# Fitting a nanobody to a YozE SAM-like domain

How can a binder cover oily side chains on a helical surface while accommodating the charged residues beside them? This site on the YozE SAM-like domain-containing protein of Enterococcus poses that problem, with methionine, isoleucine and phenylalanine lying among acidic and basic neighbors. Every structure here, and every verdict on whether a change helps, harms or preserves binding, is computed rather than measured.

Target sequence: MQFKEFQEWLETNSTSKEVFLSKWSESQAEKNKKRQPKKRWDEKKVLRSGTEEWKRAVTGAYEKIKAQKGVPKFNGYQIWTDFIDEIGFVEMFDDSINELEFE

Starting nanobody (VHH): EVQLVESGGGLVQPGRSLTLSCAASGFSVSTNQMTWYRQAPGKQRELVAFIVARLIEYADSVKGRFTISRDNAKNSIYLQMNSLRPEDTALYYCAAANFLIPTDGLEPDYWGQGTQVTVSS

Predicted starting complex, target first:
């Protein structure tokens, strides 16, 4: 799979994006208490930065699956989704997000 | 604090067995890629085996002789080394890579200090 295809698939087959963004928002709320008022992040900046951090986490996962399966010319979707199912990747990924703590 | 602590190394005769252990703290072995590496004197560090989710892979040089395993309750991984050869003599390292962190060249995020395995007559 290509990265964008993988990201869309993962967001459809996992609810962890919402959990991730919620944890990011909570972390930024705590940091805002320590920021000077004029340097605090508003809701739009928190969401934008959280979306970039989510994409970064998805990139980490993508790189590891790609190391095992490459990016096949043919049947890449089926090859990747069969592998993901075989190894239980989504369960492990969801557990990683549930255990995640931002500093 | 993240820590990886290897144990179980030693001096053994060729053809014998050893079990290495790696105890992790500060993260879950079940949600990381866990890898055994080894480095012999004057050689580059090489991958021996890894486990991630239900996937297990071995270097060709150890297939059929070594077995990696994971115990989630003890937050530990193991390397069962059978039919040891002098060529297996090395410092063995436990390493972890978090799937949520992109790494340049897929390098591990955390390393143990290593445990020495010496296979000699």
């Amino acid at each position: 799979m290509q990265f964008k295809e993988f990201q869309e698939w993962l967001e459809t087959n996992s609810t962890s994006k919402e959990v991730f963004l919620s944890k990011w928002s909570e972390s930024q709320a705590e940091k805002n208490k320590k920021r000077q008022p004029k340097k605090r992040w508003d809701e739009k900046k928190v969401l934008r930065s959280g979306t970039e951090e989510w994409k970064r986490a998805v990139t980490g996962a993508y790189e590891k699956i790609k190391a095992q399966k490459g990016v096949p010319k043919f049947n890449g979707y089926q090859i990747w989704t069969d592998f993901i199912d075989e190894i239980g990747f989504v369960e492990m990924f969801d557990d990683s997000i549930n255990e995640l703590e931002f500093e | 604090e993240v820590q990886l602590v290897e144990s179980g190394g030693g001096l053994v005769q060729p053809g014998r067995s050893l079990t290495l252990s790696c105890a992790a703290s500060g993260f879950s072995v079940s949600t990381n890629q866990m890898t055994w590496y080894r480095q012999a004197p004057g050689k580059q560090r090489e991958l021996v085996a890894f486990i991630v989710a239900r996937l297990i892979e071995y270097a060709d040089s150890v297939k059929g002789r070594f077995t990696i395993s994971r115990d989630n309750a003890k937050n530990s991984i193991y390397l069962q080394m059978n039919s040891l050869r002098p060529e297996d003599t090395a410092l063995y390292y436990c390493a972890a890579a978090n799937f949520l962190i992109p790494t340049d060249g897929l390098e591990p995020d955390y390393w143990g200090q290593g445990t020495q395995v010496t296979v000699s007559s």

Numbering runs sequentially along each chain and follows no antibody scheme. Each mutant is compared with the parent sequence, the best design so far, and its changes are carried forward only if it outperforms that parent.

## The CDR1 and CDR2 contacts

What happens with Gln33Val in the binder's CDR1?

Result: The mutant matches the parent sequence in silico. Glutamine only grazes target Lys64, whereas valine packs against it. Lysine's hydrocarbon stem can suit a nonpolar neighbor, but the added contact brings no clear benefit here.

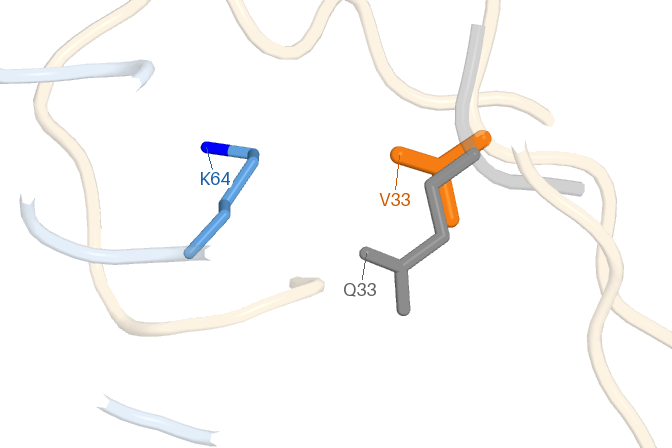
Gln33Val beside target Lys64, with the old side chain gray, the new one orange and the target blue. Only one of the repeated predictions is pictured each time, with dashes for its possible hydrogen bonds; the text goes by what most predictions agree on, which may be fewer bonds.

How does Arg54Ile in CDR2 fare?

Result: It underperforms in silico. Arginine hydrogen-bonds to the backbone of target Asp85 and Glu86, and meets Ile87 through both packing and a backbone-to-backbone bond. The mutant cannot be placed reliably. A branched, oily side chain may be a poor partner for this polar helix end.

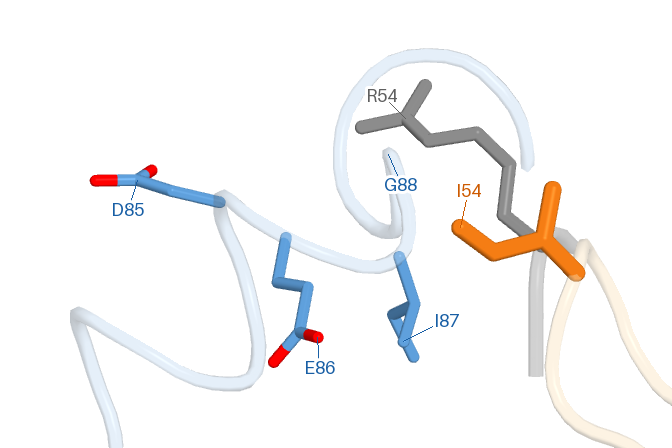
Arg54Ile with target Asp85, Glu86, Ile87 and Gly88.

## The rim of the interface

What does Glu57Ile + Pro102Glu do?

Result: This pair underperforms the parent sequence in silico. Binder Glu57 only brushes target Gln68, while Pro102 in CDR3 rests on target Arg56, Thr59 and Gly60. No dependable pose emerges for the mutant. Losing proline's rigidity and packing is a plausible cost, but the two changes are not separated.

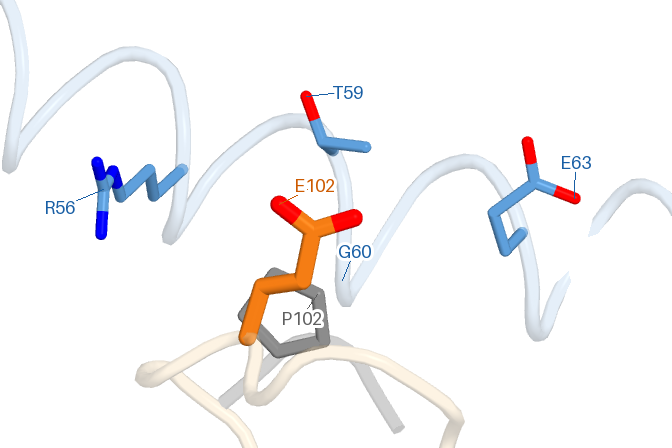
Pro102Glu with target Arg56, Thr59, Gly60 and Glu63.

Does Ile101Leu in CDR3 make a difference?

Result: Computed performance stays level. Isoleucine skims target Arg56, Gly60 and Lys64, and leucine makes similarly faint contact with target Leu100. Elsewhere, binder Gln33 gains a hydrogen bond to target Lys64 while binder Ser28 loses one to target Glu99, shifts that may offset each other.

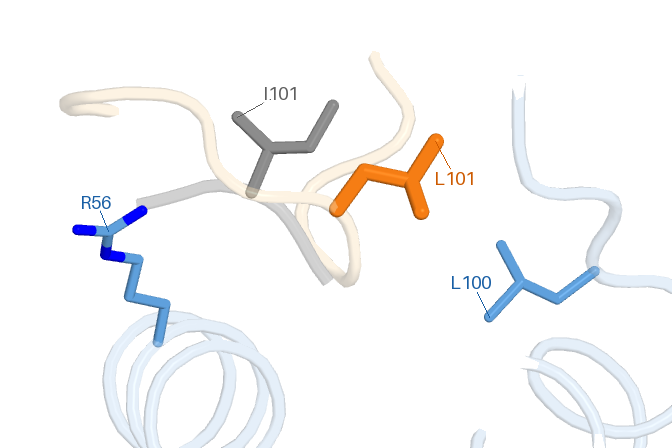
Ile101Leu with target Arg56 and Leu100.

What follows from Thr31Arg in CDR1?

Result: The mutant underperforms by a wide margin in silico. Threonine nestles against target Asp95 and Ser96, with a backbone hydrogen bond to Ser96 and another hydrogen bond to Glu99. Arginine might seem suited to these acids, yet it yields no trustworthy pose. It is probably too long to reproduce threonine's close fit.

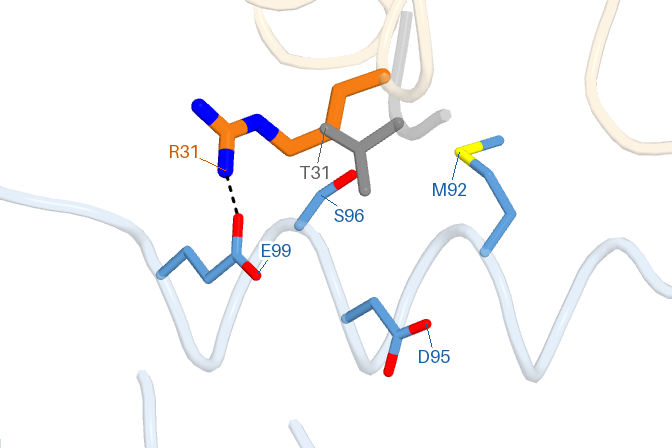
Thr31Arg with target Met92, Asp95, Ser96 and Glu99.

## The patch around target Met92

How does Arg54Lys + Phe99Thr compare?

Result: In silico, it underperforms badly. In the parent, binder Arg54 bonds to the target backbone, and Phe99 in CDR3 lies against target Ala61, Lys64, Phe89 and Met92. The mutant's placement is uncertain. Threonine may be too short to fill that space, and lysine lacks arginine's forked hydrogen-bonding group, so either could contribute.

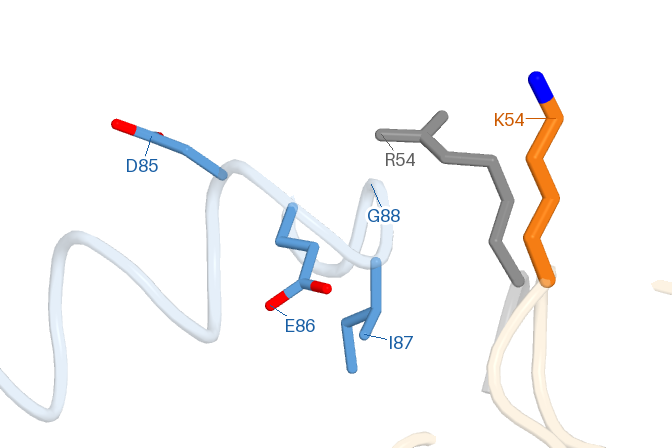
Arg54Lys, with the mutant laid onto the earlier design's pose, beside target Asp85, Glu86, Ile87 and Gly88.

What comes of Val52Met + Ile101Thr?

Result: The mutant far outperforms the parent sequence in silico, and both changes are carried forward. Methionine in CDR2 packs against target Met92, as valine does, while threonine in CDR3 merely grazes target Gly60. The contacts do not explain so large a gain. A more pliable fit at 52 or less exposed oily surface at 101 could help, but neither change is tested alone.

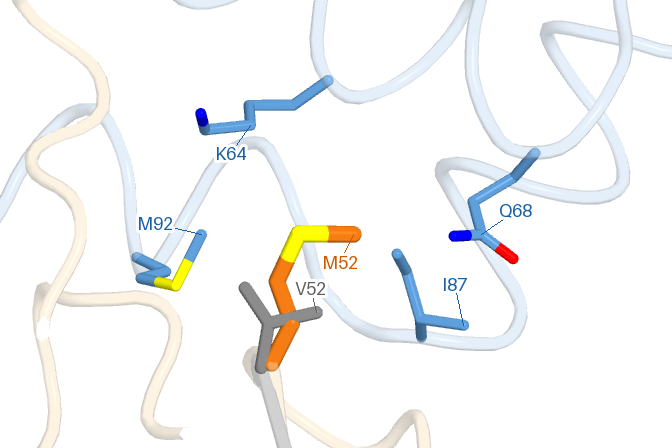
Val52Met with target Lys64, Gln68, Ile87 and Met92.

And Ala53Phe, at the neighboring CDR2 position?

Result: It underperforms heavily in silico. Both side chains touch target Met92, but with phenylalanine present, binder Met52 loses its own contact there. The ring probably crowds a space suited to a methyl group.

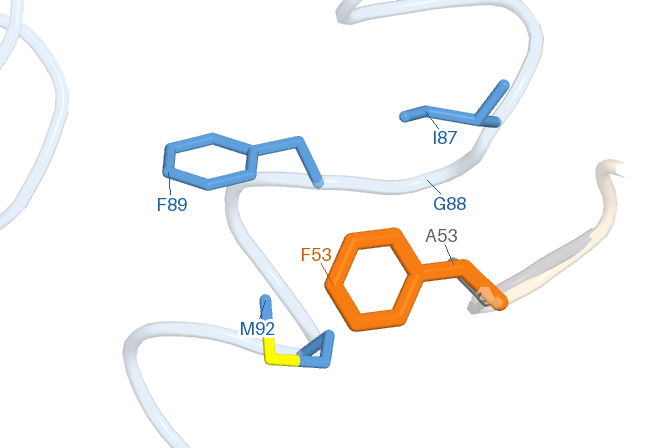
Ala53Phe with target Ile87, Gly88, Phe89 and Met92.

What is the effect of Met52Tyr + Arg54Val?

Result: The pair falls far below the parent sequence in silico. It replaces both the methionine lying on target Met92 and the arginine bonded to the backbone of target Asp85 and Glu86, and no reliable pose is found. Tyrosine may be too bulky, and valine may share isoleucine's drawback at 54, though their separate costs are unknown.

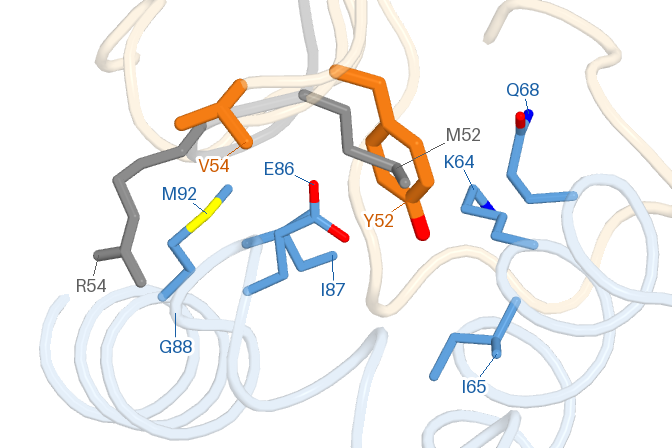
Met52Tyr + Arg54Val with target Lys64, Gln68, Glu86, Ile87 and Met92.

## The CDR3 loop and its CDR2 neighbors

Does reversing a charge with Asp104Lys matter?

Result: The two sequences perform about equally in silico. Neither side chain at this CDR3 position keeps steady contact with the target, which probably explains the tolerance. Binder Leu100 loses contact with the target's own Leu100, at no evident cost.

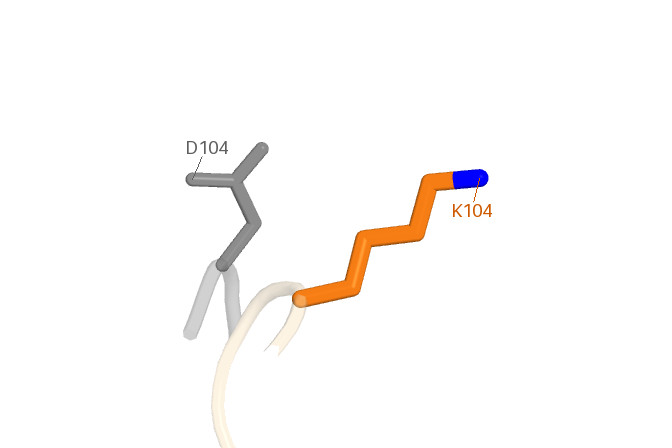
Asp104Lys, with no target residue close enough to be drawn.

What happens with Phe99Gln?

Result: It holds level in silico. Glutamine keeps the backbone bond to target Ala61 and the packing against Lys64 and Met92. It gives up target Phe89, which binder Met52 now touches, and adds a hydrogen bond to target Ser96. These gains may make up for the missing ring.

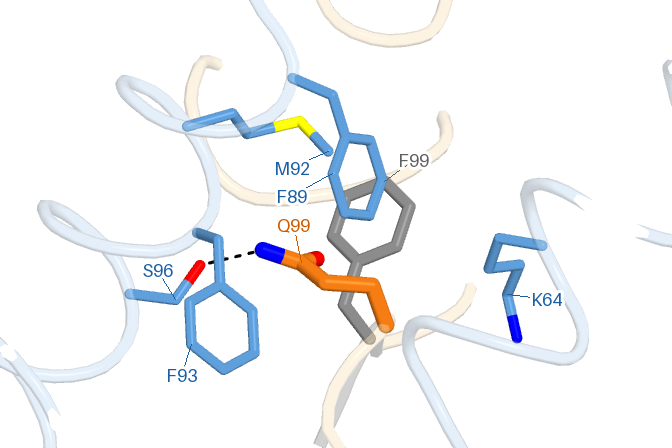
Phe99Gln with target Lys64, Phe89, Met92, Phe93 and Ser96.

How does Ala53Ser + Leu55Phe perform?

Result: The mutant underperforms in silico. Serine still touches target Met92 and adds a hydrogen bond to the Ile87 backbone, while phenylalanine keeps leucine's contacts with target Gln68, Phe83 and Ile87. Binder Phe50, Met52 and Pro102 also gain contacts, so lost packing does not explain the decline. Burying a hydroxyl may cost more than its bond repays.

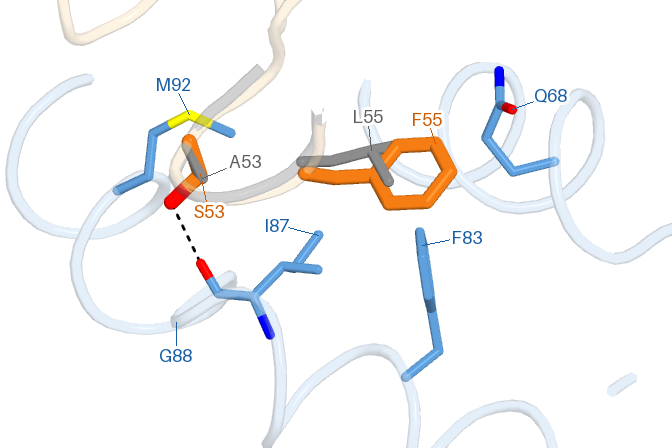
Ala53Ser + Leu55Phe with target Gln68, Phe83, Ile87, Gly88 and Met92.

What about Asn98Arg in CDR3?

Result: Mutant and parent are on a par in silico. Asparagine hardly reaches target Lys64, whereas in the mutant both Arg98 and Thr101 form backbone hydrogen bonds to it. Binder Pro102 gains contact with target Gly60, and binder Leu100 loses target Leu100. The loop seems to resettle without net benefit.

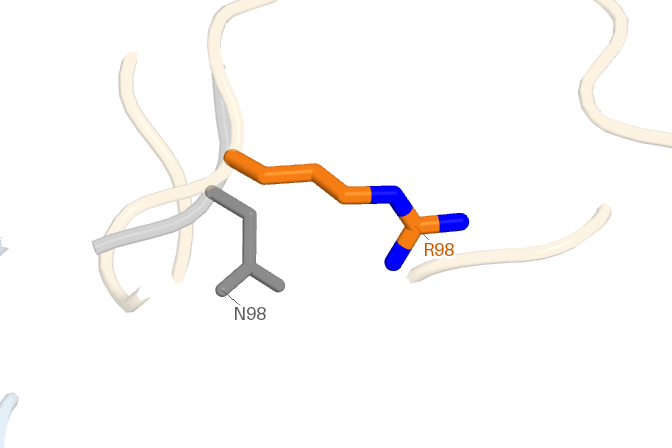
Asn98Arg, with no target residue near enough to appear.

What does Leu55Phe do alone?

Result: It ties with the parent sequence in silico. The ring covers the same target residues as leucine, Gln68, Phe83 and Ile87, and binder Ala53 picks up contact with Ile87. This tolerance suggests that the earlier pair's decline comes from Ala53Ser, alone or in combination with the ring.

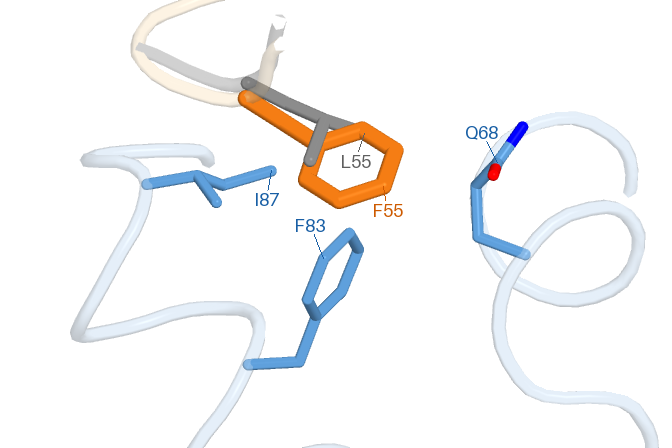
Leu55Phe with target Gln68, Phe83 and Ile87.

## Around target Lys64 and Ile87

How does Gln33Asp + Met52Glu fare?

Result: It underperforms severely in silico. Both acids form salt bridges with target Lys64, but position 52 no longer packs against target Met92. In CDR3, Leu100 also loses target Ala57, and Pro102 loses target Arg56 and Thr59. The ion pairs apparently cannot repay the lost packing and the cost of stripping water from the charges.

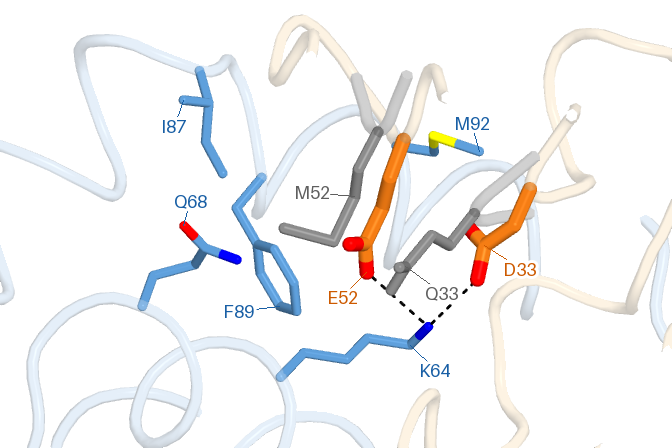
Gln33Asp + Met52Glu with target Lys64, Gln68, Ile87, Phe89 and Met92.

What follows from Arg54Tyr + Asn98Trp?

Result: The parent sequence far outperforms this mutant in silico. Tyrosine keeps the packing and backbone pairing with target Ile87 but loses the bonds to Asp85 and Glu86. Tryptophan, like asparagine, only brushes target Lys64. The lost bonds or the bulk of either ring could matter, and this pair cannot distinguish among them.

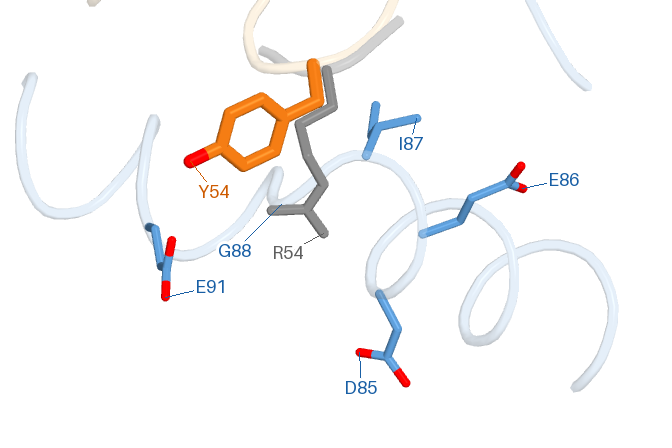
Arg54Tyr with target Asp85, Glu86, Ile87, Gly88 and Glu91.

What does Gln33Val do in a parent carrying Met52 and Thr101?

Result: Here it outperforms the parent sequence in silico and is kept. Valine again packs against target Lys64, but now binder Asn98 and Thr101 gain backbone hydrogen bonds to that lysine, and Pro102 settles on target Gly60. Because the same change is neutral in the starting design, its value appears to depend on the surrounding loops.

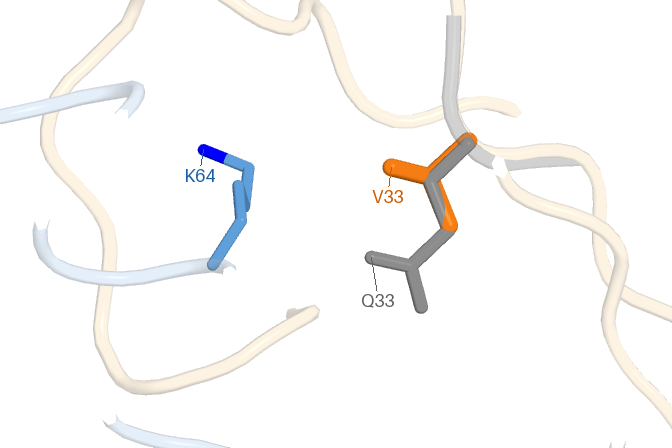
Gln33Val beside target Lys64.

How does Phe99Leu compare?

Result: This mutant outperforms in silico and becomes the parent sequence. Leucine preserves the backbone bond to target Ala61 and the packing against Lys64, Phe89, Met92 and Phe93, although binder Val33 loses its packing with Lys64. The contacts offer no clear reason for the gain. A smaller nonpolar side chain may simply fit with less strain.

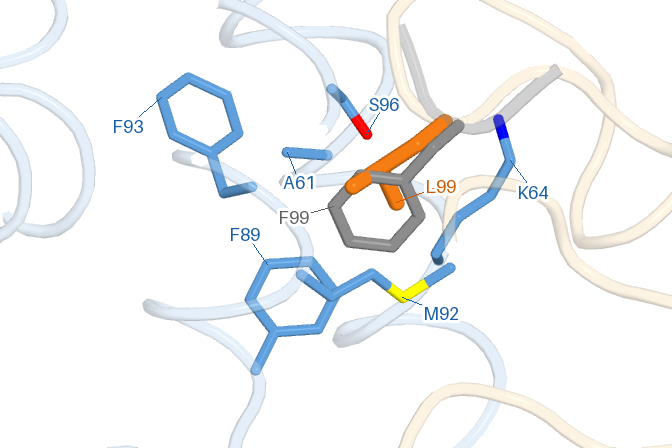
Phe99Leu with target Ala61, Lys64, Phe89, Met92, Phe93 and Ser96.

What is the effect of Arg54Ser?

Result: Performance in silico is about unchanged, so arginine stays. Serine loses the bonds to target Asp85 and Glu86, but retains the packing and backbone pairing with Ile87 and adds another hydrogen bond to that backbone. A small polar residue thus seems able to serve here without a positive charge.

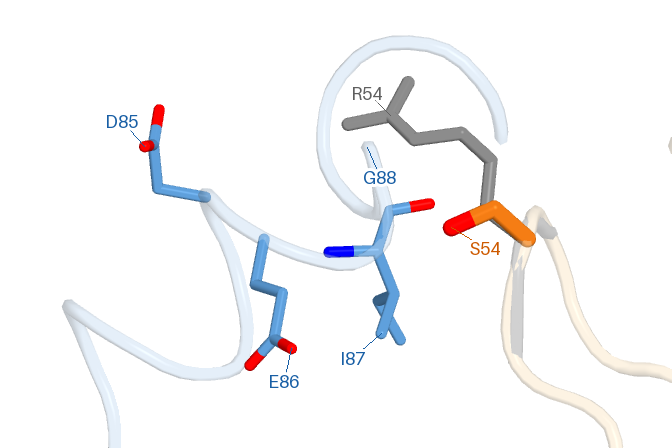
Arg54Ser with target Asp85, Glu86, Ile87 and Gly88.

## The whole interface

The best design carries Gln33Val + Val52Met + Phe99Leu + Ile101Thr. It far outperforms the starting nanobody in silico, and its interface is predicted with confidence.

Final sequence: EVQLVESGGGLVQPGRSLTLSCAASGFSVSTNVMTWYRQAPGKQRELVAFIMARLIEYADSVKGRFTISRDNAKNSIYLQMNSLRPEDTALYYCAAANLLTPTDGLEPDYWGQGTQVTVSS

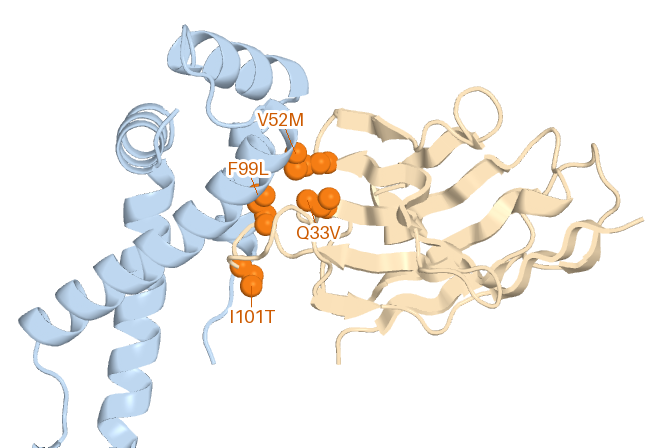
The final complex, with the target pale blue, the binder pale orange and the side chains that differ from the start as orange spheres.

What does this target want from a binder?

The predictions favor moderately sized nonpolar side chains over the target's Phe89, Met92 and Phe93. Leucine does best among those tried at binder position 99, with phenylalanine and glutamine also workable. Methionine at 52 is favored together with threonine at 101, and position 53 does best as alanine. Binder Leu100 and Pro102 extend the packing along the helices, while position 55 accepts leucine or phenylalanine.

At the polar edges, the predictions favor keeping Thr31 and placing arginine or serine at 54 to bond with the target backbone. Around target Lys64, they favor backbone hydrogen bonds from CDR3 and, once Met52 and Thr101 are present, valine at 33.

They argue against arginine at 31, phenylalanine at 53 and isoleucine at 54. Less certainly, since the evidence comes from paired changes, they also disfavor serine at 53, tyrosine at 52, and acids at 33 and 52 that trade nonpolar packing for salt bridges.